# Side-chain choices in a minibinder for a DNA repair methyltransferase

The target is methylated-DNA--[protein]-cysteine S-methyltransferase from uncultured Mobiluncus sp.

Target sequence: MPQRREYWDSRPLSTPLGWMYLAASEQGLTRCVLDENPTKTHAPGDSLHTNSAHQAPELNGRIATECPIPGMPTAARNLCNLTRSQLEEYFAGTRRSFRIPLDLSGSEFRRRIWQTCAAISYGHTRTYSQLAVEAGSPGAARAVGQAMHSNPVVIIVPCHRVVAARGLGGYGPGIEIKQWLLDWERQHGR

Starting binder sequence: SNLKMVIDEDGNIAFDSDGATMQDVKDKIAELKRLIRTTKDGRKLRDYKFMLYFARVLLKDFENQ

The predicted pose of the binder on its target:
């Protein structure tokens, strides 16, 4: 049985939408999540940036000692660094597509939907029904919506580009963030 | 518990969730909440809050299955 380890980069990424956090395996990026409430989750004054030291000897509680796991391998660190760089370019308005290996966990159907979603061009949209057809599953619009809700790597798998026939539809990070991303891409996608 | 979490010397958090159940994640969240209530060391408190945040991301995965 293959083992999958994810390594969360403790350095938040500051974006116009708030803090983002990344995780990777040795095979590819596994998480890209948006923390909509960074000031509520993390105390003001102490940054969650990588220069805020976590001392490994001070992490010897029950959690740290249950089963030793090696620290973040170079491959996972490089994937997080690559992803941070490309997200910085995206939010600077200079990047329209991502070149990041992904290691997504999910059913074959969900992975196929996420792969099809990743092909939606910058500044363009699809309806849930259109994406279902493109993914080879016509009539599966509701299941496509569930796959979009469970997207583990927001923005990079651009579920914000999948909309309802009437209106935006839902979005895991929040509908206001979905509108922001669509407006952003319209402004910079010329 | 089949959910394993450690913090390395650079402050990164390794998750090993292979074989973990939803209950394992809920148990870890409850343990982290208890540690947050009782920990006086500011660095450990910050680490436990990080672990709690990411454990909740994993709980969402189970809830969305």
């Amino acid at each position: 049985m293959p083992q999958r380890r994810e390594y969360w980069d403790s350095r938040p990424l500051s974006t116009p939408l708030g803090w983002m956090y990344l995780a990777a395996s040795e095979q590819g990026l596994t998480r890209c999540v948006l923390d909509e409430n960074p000031t509520k989750t993390h105390a003001p004054g102490d940054s969650l940036h990588t220069n805020s030291a976590h001392q490994a000897p001070e992490l010897n509680g029950r959690i740290a000692t249950e089963c030793p796991i090696p620290g973040m391998p170079t491959a996972a660190r490089n994937l997080c660094n690559l992803t941070r760089s490309q997200l910085e370019e995206y939010f600077a308005g200079t990047r329209r597509s991502f070149r990041i290996p992904l290691d997504l966990s999910g059913s074959e159907f969900r992975r196929r939907i996420w792969q099809t979603c990743a092909a939606i061009s910058y500044g363009h949209t699809r309806t849930y029904s259109q994406l279902a057809v493109e993914a080879g599953s016509p009539g599966a619009a509701r299941a496509v919506g569930q796959a979009m809700h469970s997207n583990p790597v927001v923005i990079i798998v651009p579920c914000h580009r999948v909309v309802a026939a009437r209106g935006l539809g839902g979005y895991g990070p929040g509908i206001e963030i979905k509108q922001w991303l669509l407006d952003w891409e319209r402004q910079h996608g010329r | 518990s089949n959910l394993k979490m450690v913090i390395d010397e650079d402050g990164n958090i390794a998750f090993d969730s292979d074989g973990a159940t939803m209950q394992d994640v809920k148990d870890k969240i409850a343990e982290l909440k208890r540690l947050i209530r009782t920990t006086k060391d500011g660095r450990k408190l910050r680490d436990y809050k990080f672990m709690l945040y990411f454990a909740r991301v994993l709980l969402k995965d189970f809830e969305n299955q």

Every structure here, and every gain, loss or tie in binding, is computed rather than measured.

## Round 1: D18→I

Q: The starting binder is our first template, the best design so far. Does D18→I, in one of its loops, reduce affinity for the target?

A: No, predicted affinity seems steady. The binder's aspartate rests against target Q3, whereas isoleucine only grazes target Q3 and R4. Elsewhere, binder Y53 trades target Y21 for V33. This loop position appears not to need its negative charge. A tie leaves the template unchanged.

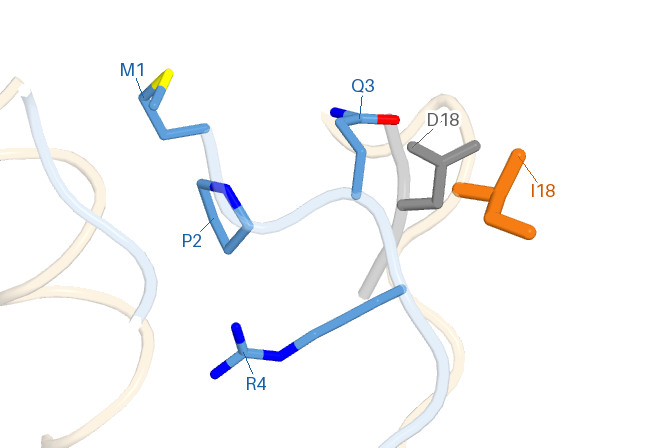
D18→I beside target Q3 and R4, with the old side chain gray, the new one orange and target residues blue. These views use one predicted model apiece and draw its polar contacts as dashes; the text counts only contacts that most of the models share.

## Round 2: E9→L

Q: Does the loop substitution E9→L hurt binding?

A: No, modelled binding is essentially unchanged. Binder E9 only brushes target H54 and A56. With leucine, the binder repositions and the side chain skims target I69 instead, probably burying too little hydrophobic surface to help. The template keeps E9.

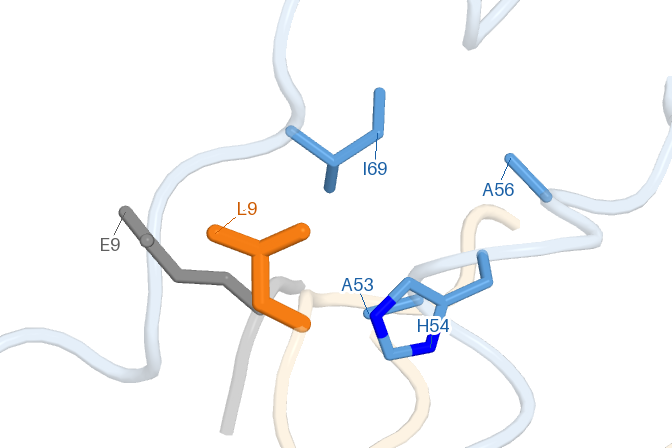
E9→L with target H54, A56 and I69.

## Round 3: I7→Y + F54→W

Q: Does I7→Y + F54→W make the binder–target association less stable?

A: Yes, the predicted association becomes far less stable. Binder I7, in the first strand, has no consistent partner, while F54, in the second helix, lies against target W8 and Y21. The variant cannot be placed reliably, so its contacts are unknown. Tryptophan may crowd that aromatic patch, but either enlargement could be responsible, and neither is kept.

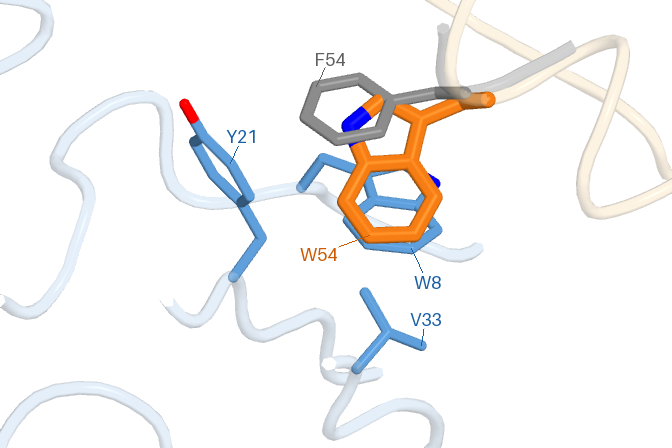
F54→W with target W8, Y21 and V33, the variant overlaid on the earlier design's pose.

## Round 4: R43→K

Q: After R43→K in the binder's second helix, does binding go down?

A: No, it is predicted to stay level. Arginine leans on target Q55, while lysine keeps the positive charge but finds no lasting partner. Binder Y53 also picks up target V33. The Q55 contact seems dispensable, and the template stays as it is.

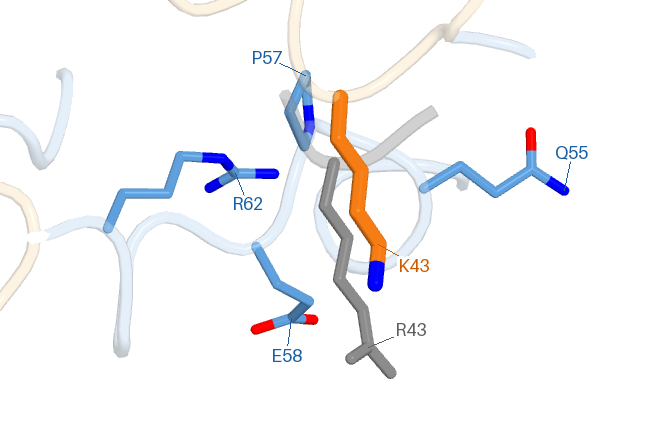
R43→K with target Q55, P57, E58 and R62.

## Round 5: E9→P

Q: Could E9→P cost the binder some of its grip?

A: No, the modelled grip stays much as before. The binder settles differently, and proline gives up glutamate's faint contact with target H54 and A56. Since both leucine and the more rigid proline are tolerated, this loop side chain probably contributes little. E9 remains.

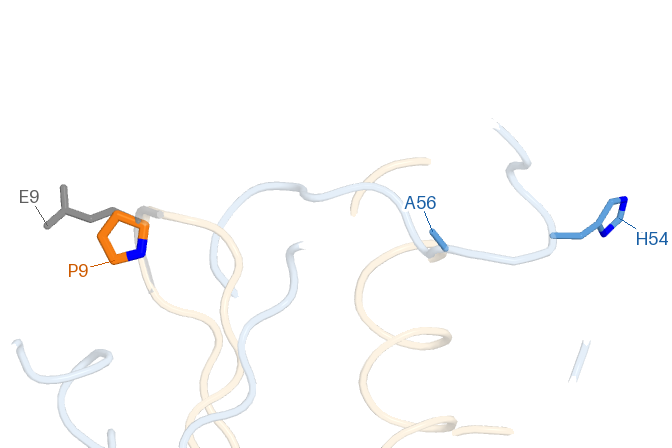
E9→P with target H54 and A56.

## Round 6: S17→E

Q: True or false: compared with the template, S17→E changes binding very little.

A: False; predicted binding deteriorates. Binder S17 sits in the loop after the second strand, just reaching target R4. Glutamate might seem a natural partner for arginine, but the variant yields no trustworthy arrangement, so contacts cannot explain the loss. A longer, charged side chain may suit this loop poorly. Serine stays.

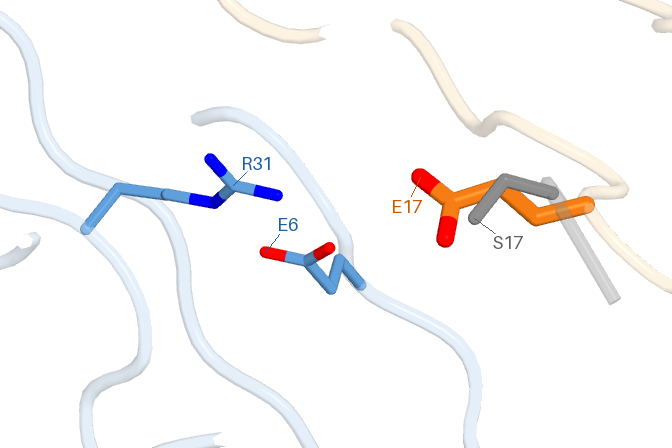
S17→E with target E6 and R31.

## Round 7: E31→D

Q: Does E31→D, in the binder's first helix, reduce affinity?

A: No, computed affinity seems steady. Glutamate forms a salt bridge with target R62, while aspartate, one carbon shorter, makes no persistent contact. Exposed salt bridges often add little because water competes for both charges, which may be the case here. The template retains E31.

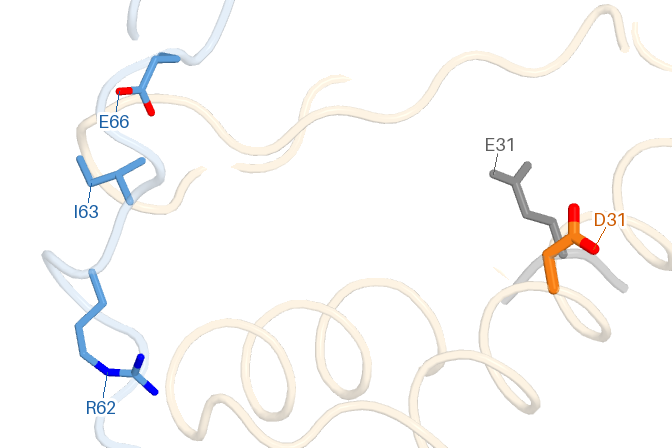
E31→D with target R62, I63 and E66.

## Round 8: R43→K + L58→D

Q: Does R43→K + L58→D, both in the binder's second helix, hurt binding?

A: Yes, it hurts predicted binding badly. In the template, R43 meets target Q55 and L58 lightly touches target R31; the variant has no dependable placement. Because R43→K alone is neutral, suspicion falls on L58→D. Replacing a helix-friendly hydrophobic residue with aspartate may destabilize the binder's own fold, despite the target arginine nearby. The pair is dropped.

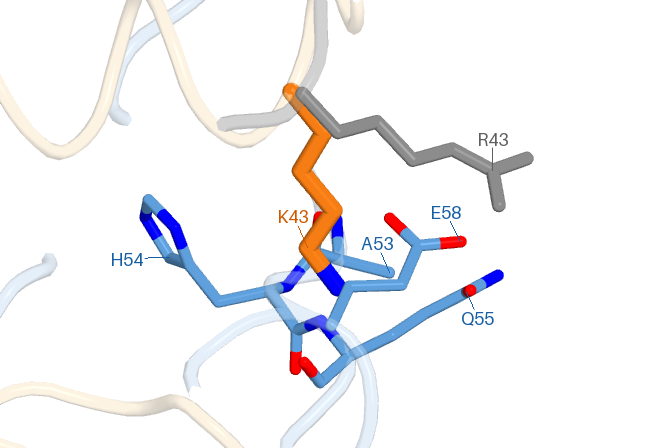
R43→K with target H54, Q55 and E58, the variant overlaid on the earlier design's pose.

## Round 9: F15→V

Q: Does F15→V, in the binder's second strand, make the association less stable?

A: No, the modelled association becomes far more stable. Binder F15 pairs its backbone with that of target E6 and sets its ring against target W8. Valine keeps the backbone hydrogen bond but loses the W8 contact in this model. The binder shifts, and its Y53 reaches target V33.

Valine favors strands, and its smaller size may let the binder seat better around target W8. Losing a contact need not mean losing predicted affinity. V15 enters the template.

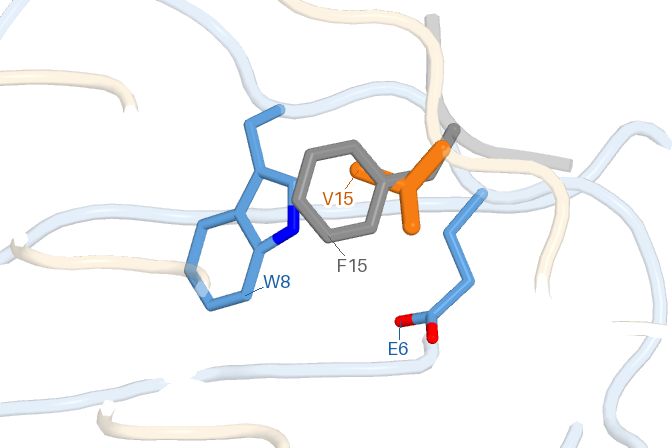
F15→V with target E6 and W8.

## Round 10: N12→P

Q: With N12→P in that same strand, does binding go down?

A: Yes, it is predicted to fall sharply. Binder N12 hydrogen-bonds to the backbone and side chain of target S10 and touches target M72. Proline lies against target I69, G71 and M72 but loses those bonds. As the binder moves, its D10 also loses a backbone hydrogen bond to target S10.

New contacts, binder V15 with target W8 and binder D18 with target Q3, apparently cannot compensate. Proline donates no hydrogen bonds and may also distort the strand. N12 stays.

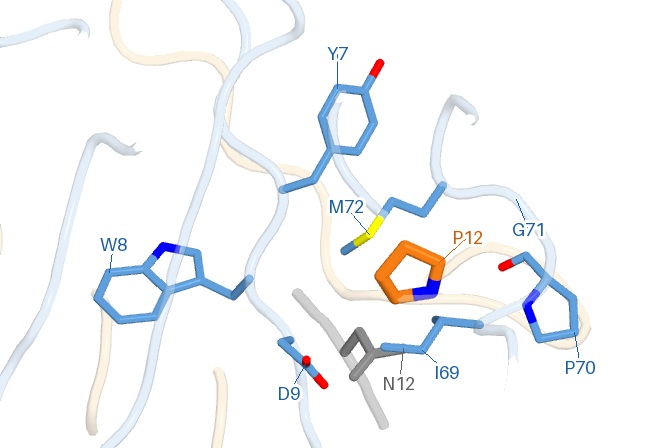
N12→P with target W8, I69, G71 and M72.

## Round 11: F54→I

Q: Could F54→I cost the binder some of its grip?

A: No, the predicted grip tightens greatly. Phenylalanine touches target W8 and Y21, while isoleucine keeps only W8. One helical turn away, binder F50 gains contact with target W8 and D9. A compact hydrophobic side chain plausibly lets that neighboring ring settle in, consistent with the poor showing of the tryptophan-containing pair in round 3. I54 joins V15 in the template.

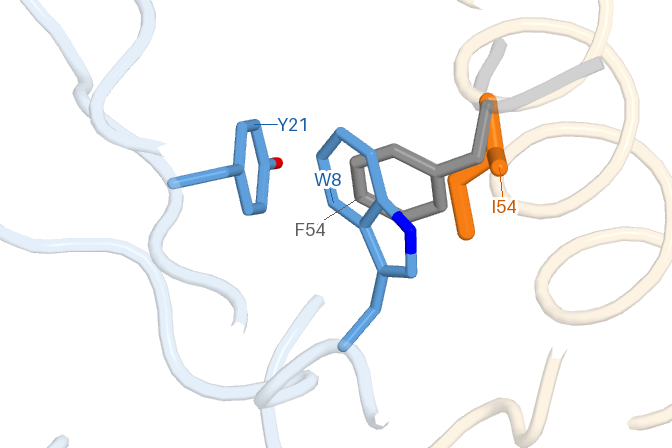
F54→I with target W8 and Y21.

## Round 12: D18→I

Q: True or false: on this updated template, D18→I changes binding very little.

A: True, according to the prediction. The side chain moves from target Q3 to R4, and binder S17 gains hydrogen bonding to that arginine's backbone. Meanwhile binder V6 loses target C67. These changes may offset each other or simply matter little. The template keeps D18.

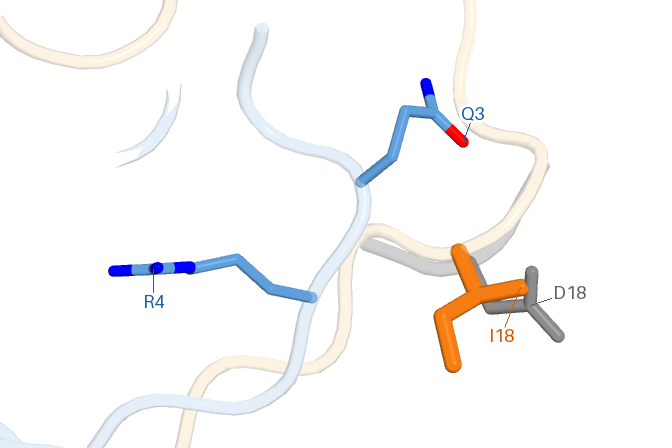
D18→I with target Q3 and R4, the old binder overlaid on the new pose.

## Round 13: R43→K

Q: Does R43→K reduce affinity on the current template?

A: No, predicted affinity again seems steady. Binder R43 now lies against target H54 and P57, while lysine merely skims target S52 and Q55. Binder V6 also parts from target C67. Arginine's partners vary between templates and seem expendable in both, suggesting a peripheral role. The substitution is not carried forward.

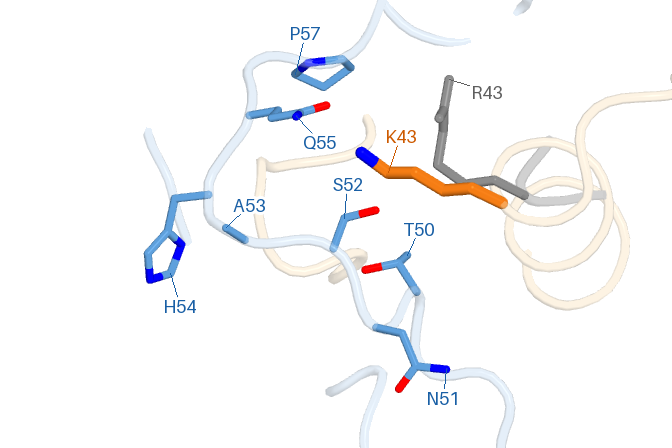
R43→K with target S52, H54, Q55 and P57.

## Round 14: G11→K + N12→R

Q: Does G11→K + N12→R, at the start of the binder's second strand, hurt binding?

A: Yes, modelled binding suffers severely. Where glycine hardly reaches target S10, lysine makes a backbone hydrogen bond to it. Arginine retains contact with target M72 and forms a salt bridge with target D9, but it forfeits asparagine's bonds to S10 and approaches the positive target residues R11 and R77. In the shifted complex, binder D10 trades its bond to target S10 for a salt bridge with R77, and binder V6 loses target C67.

Losing asparagine's hydrogen bonds could explain both this result and round 10, though charge repulsion or the loss of a flexible glycine may contribute. Neither substitution is kept.

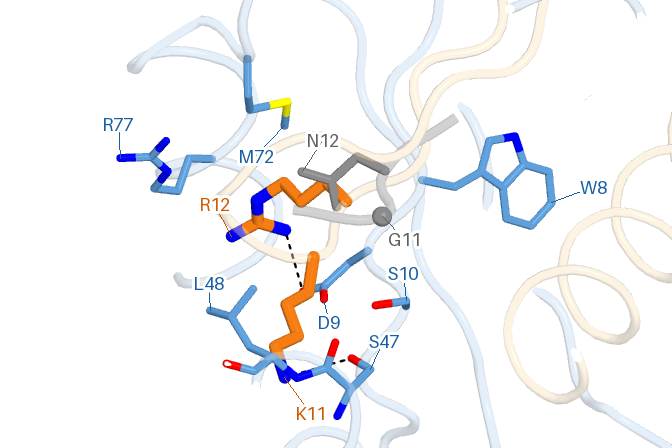
G11→K + N12→R with target D9, S10, M72 and R77.

## Round 15: I7→P + Y53→F

Q: Does I7→P + Y53→F make the association less stable?

A: No, the computed association becomes more stable. In this template, binder I7 touches target L59 and N60; proline only grazes target I69 as the binder repositions. In the second helix, phenylalanine preserves tyrosine's contacts with target Y21, V33 and D35 but, lacking the hydroxyl, loses a hydrogen bond to the backbone of target L34.

The contacts do not explain the gain, and neither substitution is tested alone. Both enter the template.

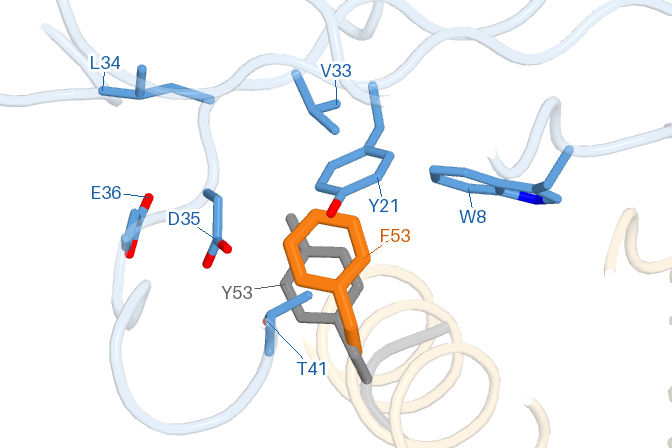
Y53→F with target Y21, V33, L34 and D35.

## Round 16: F53→W + I54→E

Q: After F53→W + I54→E, does binding go down?

A: Yes, predicted binding drops steeply. Binder F53 covers target Y21, V33 and D35, and I54 sits against target W8. The variant finds no convincing position. Tryptophan may be too bulky, or glutamate too costly to bury against an aromatic ring, but the pair cannot separate these possibilities. The template stands.

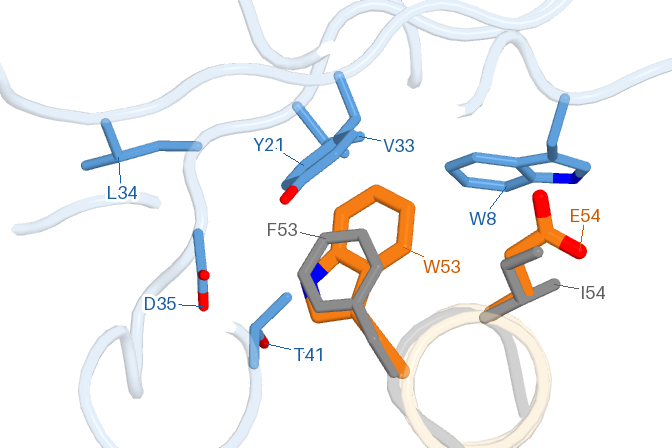
F53→W + I54→E with target W8, Y21 and V33, the variant overlaid on the earlier design's pose.

## Round 17: R56→E

Q: Could R56→E, in the second helix, cost the binder some grip?

A: No, the expected grip stays about the same. Binder R56 lies near target K40, another positive charge. Glutamate removes that pairing but gains no stable partner, and as the binder shifts, its N12 loses target M72. Any repulsion may be too weak for its removal to help. R56 remains.

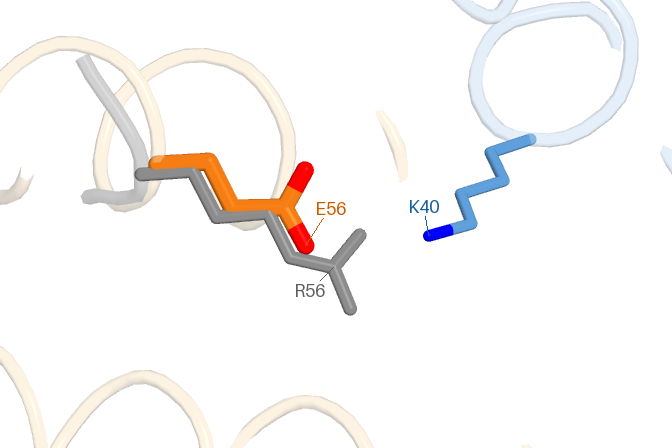
R56→E with target K40.

## Round 18: E9→D + D18→S

Q: True or false: compared with the template, E9→D + D18→S changes binding very little.

A: True, in the prediction. Binder E9 has no regular partner here, and aspartate just brushes target I69. Serine gives up binder D18's hydrogen bond to target Q3, keeping only slight contact with Q3 and R4. The binder moves and its V6 loses target I69. Both loop positions again look tolerant, and the template is unchanged.

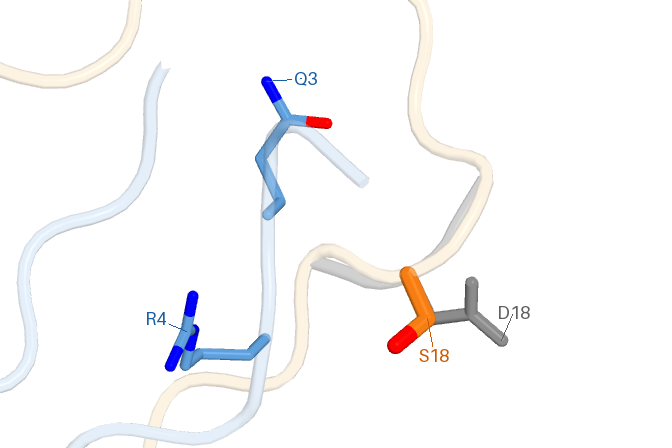
D18→S with target Q3 and R4.

## The resulting design

The best design overall carries I7→P + F15→V + Y53→F + F54→I. It is predicted to bind far better than the starting binder, with a confidently modelled interface.

Final sequence: SNLKMVPDEDGNIAVDSDGATMQDVKDKIAELKRLIRTTKDGRKLRDYKFMLFIARVLLKDFENQ

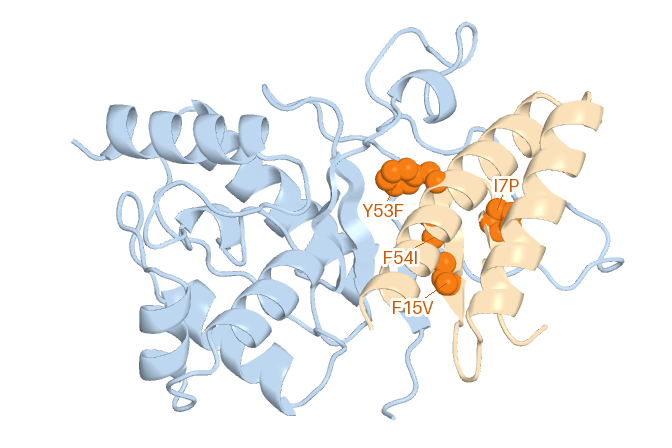
The whole final complex, with the target pale blue, the binder pale orange and side chains that differ from the start as orange spheres.

## What this target wants from a binder

The predictions favor a binder strand that pairs with the target's own: binder I13 and V15 bond backbone to backbone with target W8 and E6, respectively. Compact valine, which also touches target W8 in the final model, is preferred to phenylalanine at binder position 15. Position 12 favors asparagine, apparently for its hydrogen bonds to target S10.

They also favor a hydrophobic face on the second helix. Binder F50, I54 and V57 gather around target W8, with isoleucine preferred to phenylalanine at 54. Binder F53 lays its ring across target Y21, V33 and D35, though its benefit appears only together with P7. Binder K49, K60 and D61 add salt bridges to target D46, E36 and R31, respectively, whose importance is untested.

Binder positions 9, 18, 31, 43 and 56 tolerate the substitutions tried. The predictions argue against proline at 12, glutamate at 17 and probably aspartate at 58. They also disfavor, as pairs, positive charges at 11 and 12, larger aromatics at 7 and 54, and tryptophan at 53 beside glutamate at 54.